# A nanobody against the S4 domain-containing protein of Geosporobacter ferrireducens

A helix-borne tyrosine is the landmark of this site on the RNA-binding S4 domain-containing protein of Geosporobacter ferrireducens, with aliphatic and charged residues around it. All structures here are predicted, and the binding outcomes are computed from them rather than measured.

Target sequence: MEKVILEWQLIENPEHQKIERYCHNCGKKVAFEDSLKRRKNANGKNIYEYAIYKCENGHTWNHKLAVYKSTAEIEEAAPVQTWQGSKLEILKIGAYRELDVEEIEIVIKQVRGKWRIDKLLGQQVHDLSRSQIEKYIKKGAVLLDGEKVKPSTLLKEQQRISLLLNIFI

Starting nanobody: DVQLVESGGGVVQPGGSLRLSCVASGYTLNPAYMGWYRQAPGKEREKVAHIWRLGNPKYADSAKGRFTISRDESKNTVYLQMNSLRPEDTAAYYCRALDGSTFEFYWGQGTLVTVSS

Modelled complex:
Amino acid sequence: MEKVILEWQLIENPEHQKIERYCHNCGKKVAFEDSLKRRKNANGKNIYEYAIYKCENGHTWNHKLAVYKSTAEIEEAAPVQTWQGSKLEILKIGAYRELDVEEIEIVIKQVRGKWRIDKLLGQQVHDLSRSQIEKYIKKGAVLLDGEKVKPSTLLKEQQRISLLLNIFI
Amino acid sequence: DVQLVESGGGVVQPGGSLRLSCVASGYTLNPAYMGWYRQAPGKEREKVAHIWRLGNPKYADSAKGRFTISRDESKNTVYLQMNSLRPEDTAAYYCRALDGSTFEFYWGQGTLVTVSS
């Protein structure tokens, strides 16, 4: 029995999610997109971290990501930006099974933003459709920290995704 | 482009040892899997050993106890230490790697190992 271990940093959303918000400068609801720039501001005893989003006209919105109580918490947090973060491996379930792999374990090293397990796997698993991925998650072929989860489950740092390849048929 | 370069082949007597090296290079190569295969004259290519980036070594039955695969992540290099060599180990030895970012396999050009008196 062979188990393959992968380590993923979920820093950059694989499909940039646009967020509709009222833009005061445009005077209407418009789509904002993550510029991948980050900013930290101290306010009182808290330190706030923001993602800078921009609309199509270049106006900015500071989306709050985190609140820290100290600089030590900041230093313990994951590094700032995605882009130099590890590229996520492409998964082909059938090919892994042909290589006598029975389980893939993905260790989530870092998470920035909201990452649904079904969307992440739908993106990275190239030999199955999105509906097949959802079906297999519901069947328990995909475990999070050893437990069956809903397709909409949000991923957190230090969690482990297990793909039980003998159930992927 | 991605290149795999083997070295360390040669001629040895039965009972001898050789250490093969395979260096992976290329723009985006991130070898999730590295392995050694061999092909004796008139035979089909067969797996000898493999190792996943964070995994334990695996060996074909013919290699167990005599061969040791290891990898150096910092150099994108895989090694095959071959001890107690036998004439039936005579073959061209090929390195194989999987680029985890593209899920494409690559082969090296091979290095010849000859075990004879």

Numbering is sequential along each chain, not an antibody scheme. Every substitution is in the binder, and each design is compared with the parent sequence, meaning the best one so far.

At the start, binder CDR2 reaches target strand residues E2, V4 and E7. CDR3 covers the target loop at I90 and K92 and the helical residues A95, Y96 and L99.

## CDR2 and the helix face

Carrying W52R, the binder is predicted to interact far more weakly than the parent sequence. In CDR2, W52 hydrogen-bonds to target E2 and lies against V4, Y96, L99 and V101. With arginine, no reliable binding mode emerges. A flexible, charged side chain is probably a poor substitute for a broad ring on this mostly nonpolar patch.

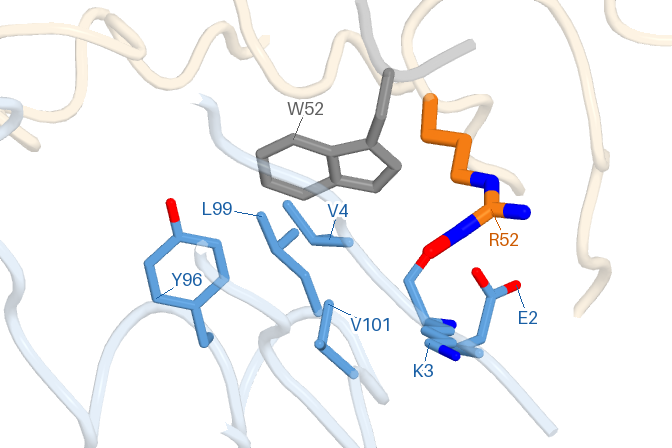
W52R near target E2, V4, Y96, L99 and V101, with the old side chain gray, the new one orange and target residues blue. In every panel, a dashed line is a polar contact in that particular model; only those that persist from model to model count as bonds in the text.

Relative to the parent sequence, T28G+F105L makes the predicted interaction stronger. CDR1 position 28 has no lasting target contact either way. In CDR3, F105 touches only target L99, whereas leucine reaches A95, E98 and L99. The binder repositions, and its R96 gains a salt bridge to E98 and contact with L99. Binder L54 and K58 leave target E7 and E2, and binder G100 loses its backbone hydrogen bond to I90. Leucine may fit the helix better, though its effect is not isolated. Both substitutions carry forward.

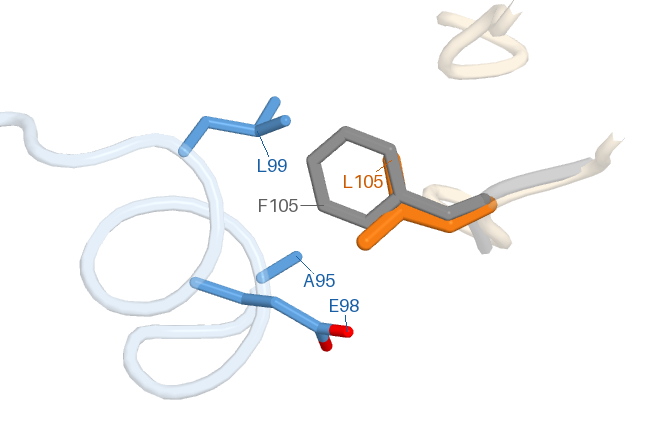
F105L beside target A95, E98 and L99, with the old binder overlaid on the new pose.

Computationally, the H50N+W52N binder compares very unfavorably with the parent sequence. Both original CDR2 residues hydrogen-bond to target E2, and the variant has no dependable placement. Asparagine can donate hydrogen bonds, but it is probably too short and polar to replace the tryptophan's nonpolar coverage.

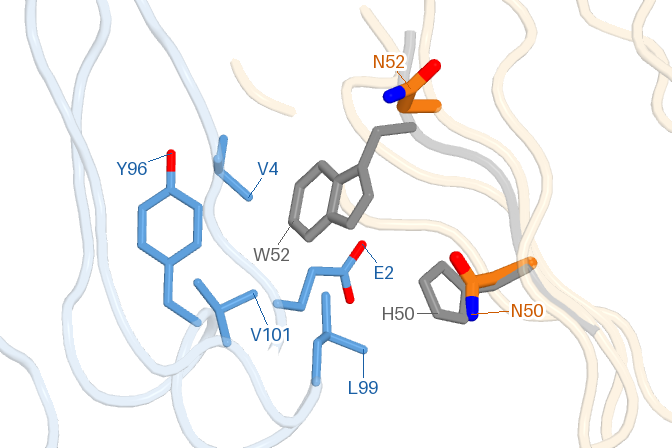
H50N+W52N near target E2, V4, Y96, L99 and V101, overlaid on the earlier design's pose.

## CDR3 and the K92 loop

As a result of A32V+E104D, predicted affinity increases. CDR1 position 32 makes no consistent target contact before or after, and CDR3 position 104 keeps its salt bridge to target K92. The shorter aspartate might hold that charge pair with less flexibility, but the contacts do not explain the gain. Both substitutions join the parent sequence.

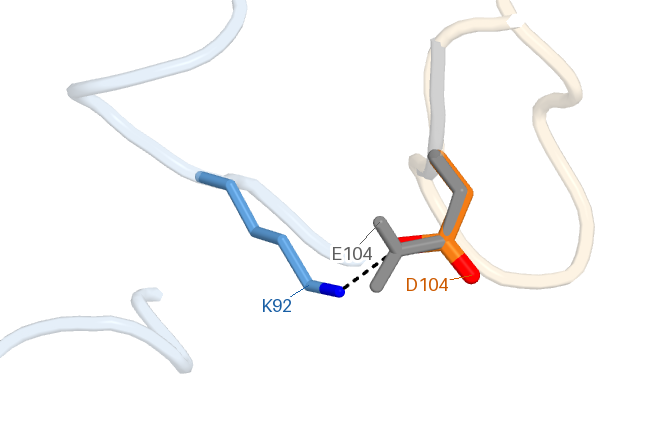
E104D beside target K92, with the old binder overlaid on the new pose.

In the S101D variant, the binder's modelled hold on the target is weaker. This CDR3 position only grazes target I90 as either residue, while binder K47 gains a hydrogen bond to the L99 backbone. An unpaired charge may be costly here, but the contacts show no clear cause.

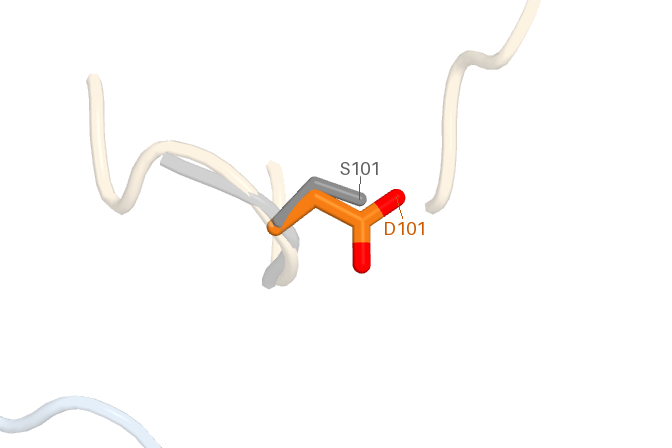
S101D, with no target residue close enough to be drawn.

Carrying F103E, the binder forms a predicted interaction that roughly matches that of the parent sequence. In CDR3, F103 rests against target I90, L91, K92, A95 and Y96. Glutamate keeps all but A95 and hydrogen-bonds to Y96 and the K92 backbone, while binder L98 gains contact with Y96. The ring therefore seems dispensable despite its broad footprint. The parent sequence stays unchanged.

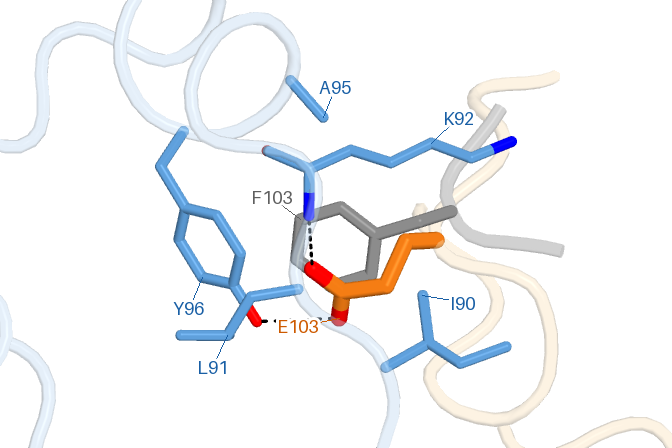
F103E among target I90, L91, K92, A95 and Y96.

## The acidic residues and L99

Relative to the parent sequence, H50R+R96Y makes the modelled interaction far weaker. It replaces both the histidine bonded to target E2 and the CDR3 arginine that pairs with E98 and touches L99. No convincing complex results. Tyrosine cannot form that salt bridge, and arginine may be too long at position 50, so either could be responsible.

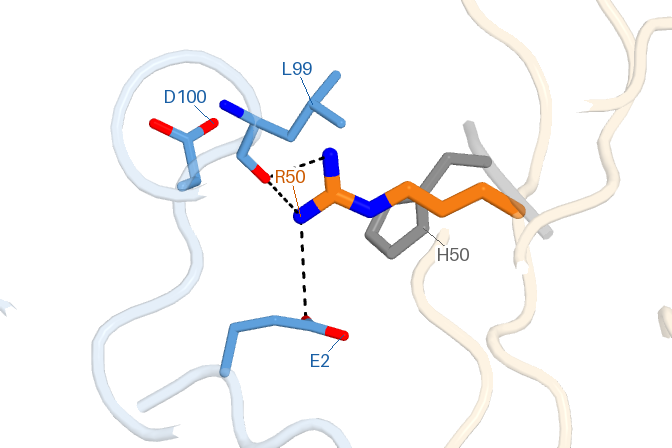
H50R near target E2, L99 and D100.

Computationally, the Y33W+F103Y binder fares much worse than the parent sequence. CDR1 position 33 still touches target L99. Y103 hydrogen-bonds to Y96 but gives up L91 and A95. Binder W52 and R96 both lose L99, despite new contacts from W52 to E2 and from K47 to the L99 backbone. The larger rings may disturb the fit around L99.

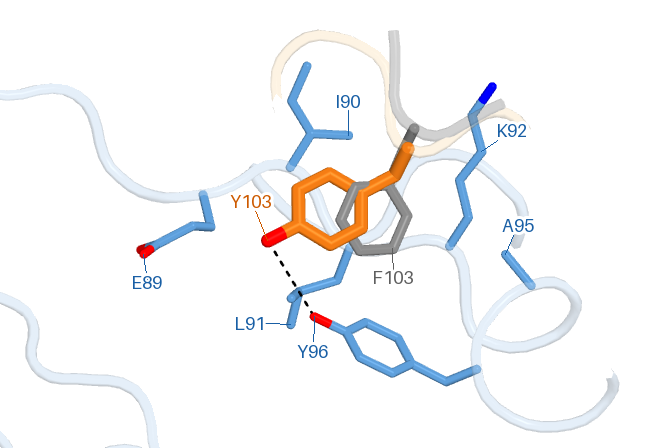
F103Y among target E89, I90, L91, K92, A95 and Y96.

As a result of Y33L, predicted affinity decreases. Leucine still meets target L99, but the binder settles differently: W52 loses L99 and V101, and R96 loses L99. Binder K47 and K58 gain contacts with the L99 backbone and E2, respectively. Tyrosine's shape may help keep its neighbors seated on the target.

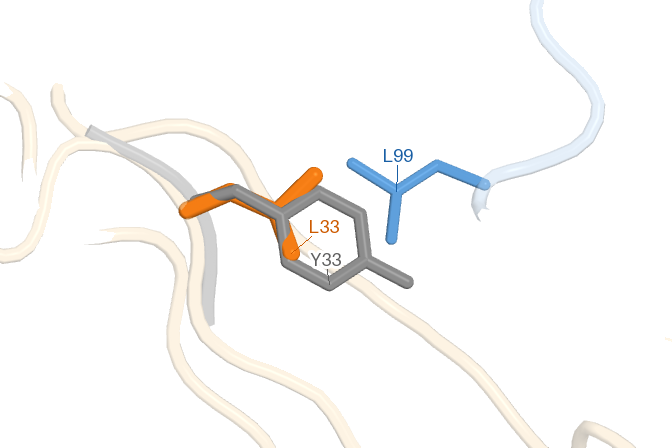
Y33L beside target L99.

## The CDR3 flank and the nonpolar patch

In the T102L+D104S variant, the binder's predicted hold is weaker. The hydrogen bond from the T102 backbone to target K92 disappears, as does the D104 salt bridge, and neither replacement engages the target consistently. Binder F103 also loses A95 and Y96. Binder V32 and R53 gain E89, and L54 gains E7, but this apparently does not make up for releasing K92.

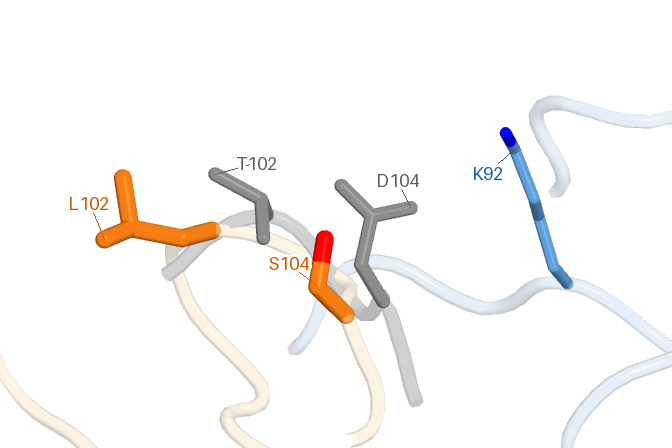
T102L+D104S near target K92.

Carrying W52I+F103Q, the binder is expected to interact far more weakly than the parent sequence. Of the tryptophan's target partners, I52 keeps only V4. Q103 hydrogen-bonds to Y96 and the I90 and K92 backbone, and binder L98 gains Y96. Since the similarly shaped glutamate is tolerated at 103, losing tryptophan is the likelier cause.

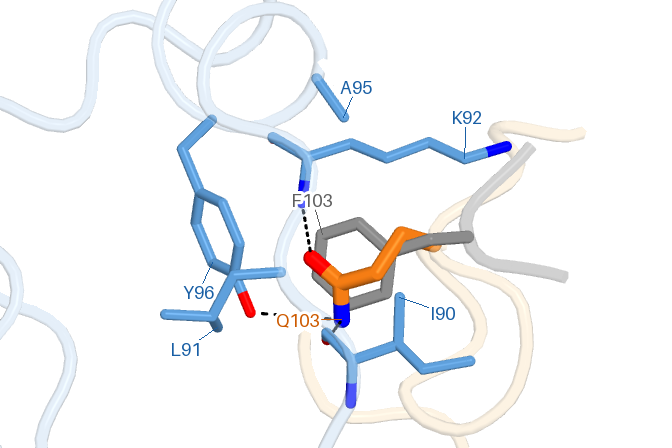
F103Q among target I90, L91, K92, A95 and Y96.

Relative to the parent sequence, T102E+L105Y makes the computed interaction weaker. Position 102 trades its backbone bond to target K92 for a salt bridge to K87. Y105 only brushes L99, where leucine spans A95, E98 and L99. The binder moves, bringing N30, V32 and R53 to target E89, but Y33 and R96 lose L99 and the E98 salt bridge breaks. As with the original phenylalanine, a ring at 105 may fit the helix poorly.

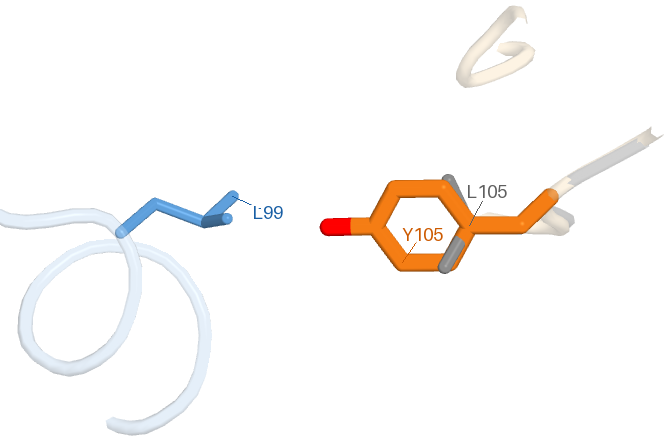
L105Y beside target L99, with the old binder overlaid on the new pose.

Computationally, the Y33N+W52F binder compares very poorly with the parent sequence. Both original residues touch target L99, and without them the complex cannot be placed with confidence. Phenylalanine is aromatic but lacks the ring NH that tryptophan can offer E2, while asparagine gives L99 little nonpolar surface. Their effects cannot be separated.

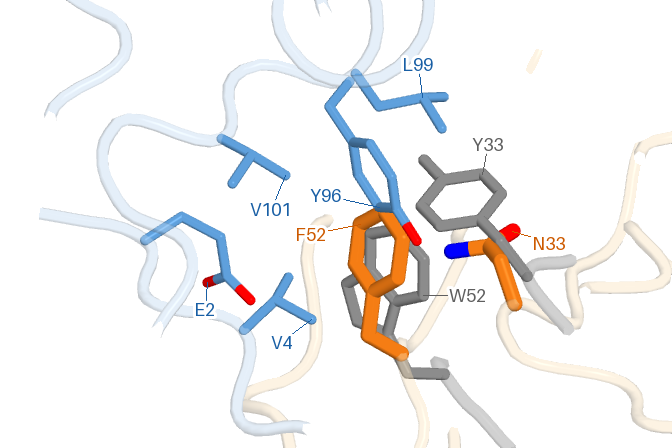
Y33N+W52F near target E2, V4, Y96, L99 and V101.

As a result of W52V+R53Y, predicted affinity drops sharply. In the parent sequence, binder R53 only skims target E89, while W52 bridges strand and helix. The variant finds no trustworthy binding mode. Valine is probably too small for that span, although the tyrosine may also contribute.

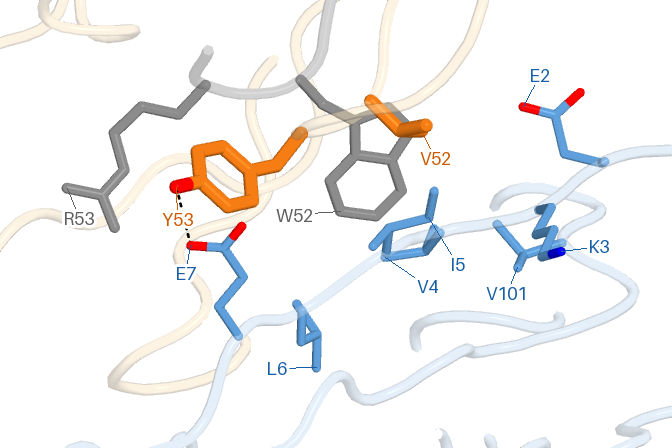
W52V+R53Y near target E2 through E7 and V101.

## CDR3 along the helix and loop

In the R96I variant, the binder's modelled hold is far weaker. Arginine lies along target E98 and L99 and pairs its charge with E98, whereas isoleucine leaves the binder's position uncertain. This lone substitution suggests that reach and positive charge matter here, consistent with the earlier design containing R96Y.

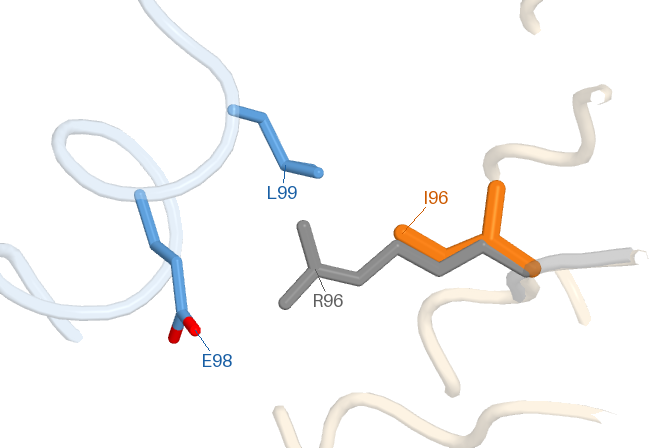
R96I near target E98 and L99, overlaid on the earlier design's pose.

Carrying F103G, the binder forms a predicted interaction much stronger than that of the parent sequence. The ring's broad coverage shrinks to light contact with target I90, K92 and A95, and the T102 backbone bond to K92 goes. Meanwhile, target E89 gains a hydrogen bond from binder N30, contact with V32 and a salt bridge from R53. Glycine may give CDR3 the room or flexibility to let those neighboring loops close in while the helix stays engaged. This substitution is kept.

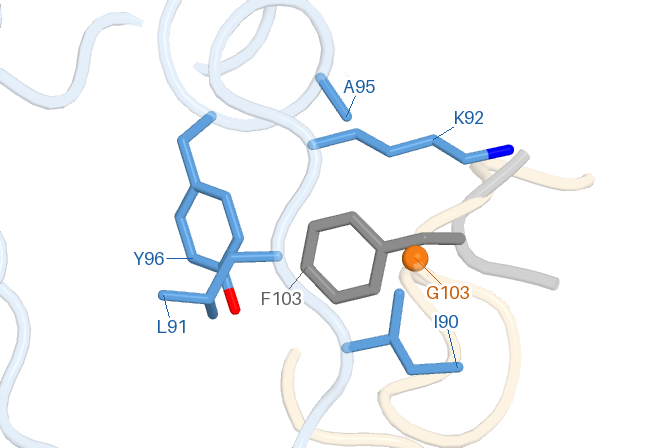
F103G among target I90, L91, K92, A95 and Y96.

## What this target wants from a binder

The best design is T28G+A32V+F103G+E104D+F105L, predicted to bind far better than the start, with a confidently modelled interface.

Final nanobody: DVQLVESGGGVVQPGGSLRLSCVASGYGLNPVYMGWYRQAPGKEREKVAHIWRLGNPKYADSAKGRFTISRDESKNTVYLQMNSLRPEDTAAYYCRALDGSTGDLYWGQGTLVTVSS

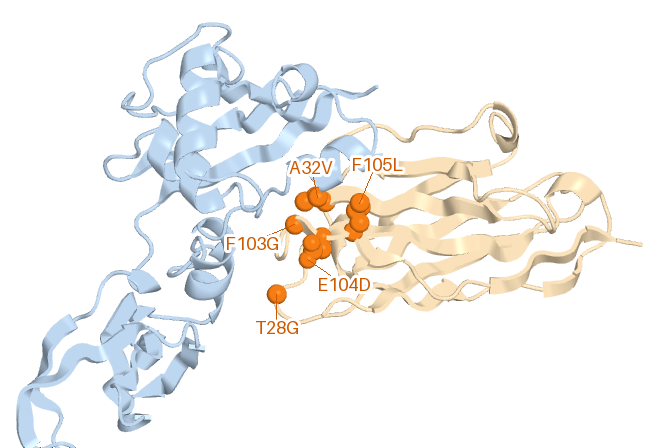
The final complex, with the target pale blue, the binder pale orange and side chains that differ from the start as orange spheres.

The predictions favor a nonpolar center built around target L99. Binder W52 covers it along with V4, Y96 and V101, and every design replacing that tryptophan fares far worse. Tyrosine is preferred at binder position 33, leucine appears to suit 105, and L98 adds contact with Y96 and L99.

Around that center, they favor complementary polar partners: binder R96 for target E98, D104 for K92, H50 and K58 for E2, and N30 and R53 for E89. Of these, only R96 is tested alone. Binder L54 lies along target I5 to E7, and G100 bonds backbone to backbone with I90.

At binder position 103, the predictions favor glycine over a side chain that makes more contacts. They argue against aspartate at 101, probably against rings at 105, and against gaining peripheral contacts at the expense of those with L99, E98 or the K92 charge.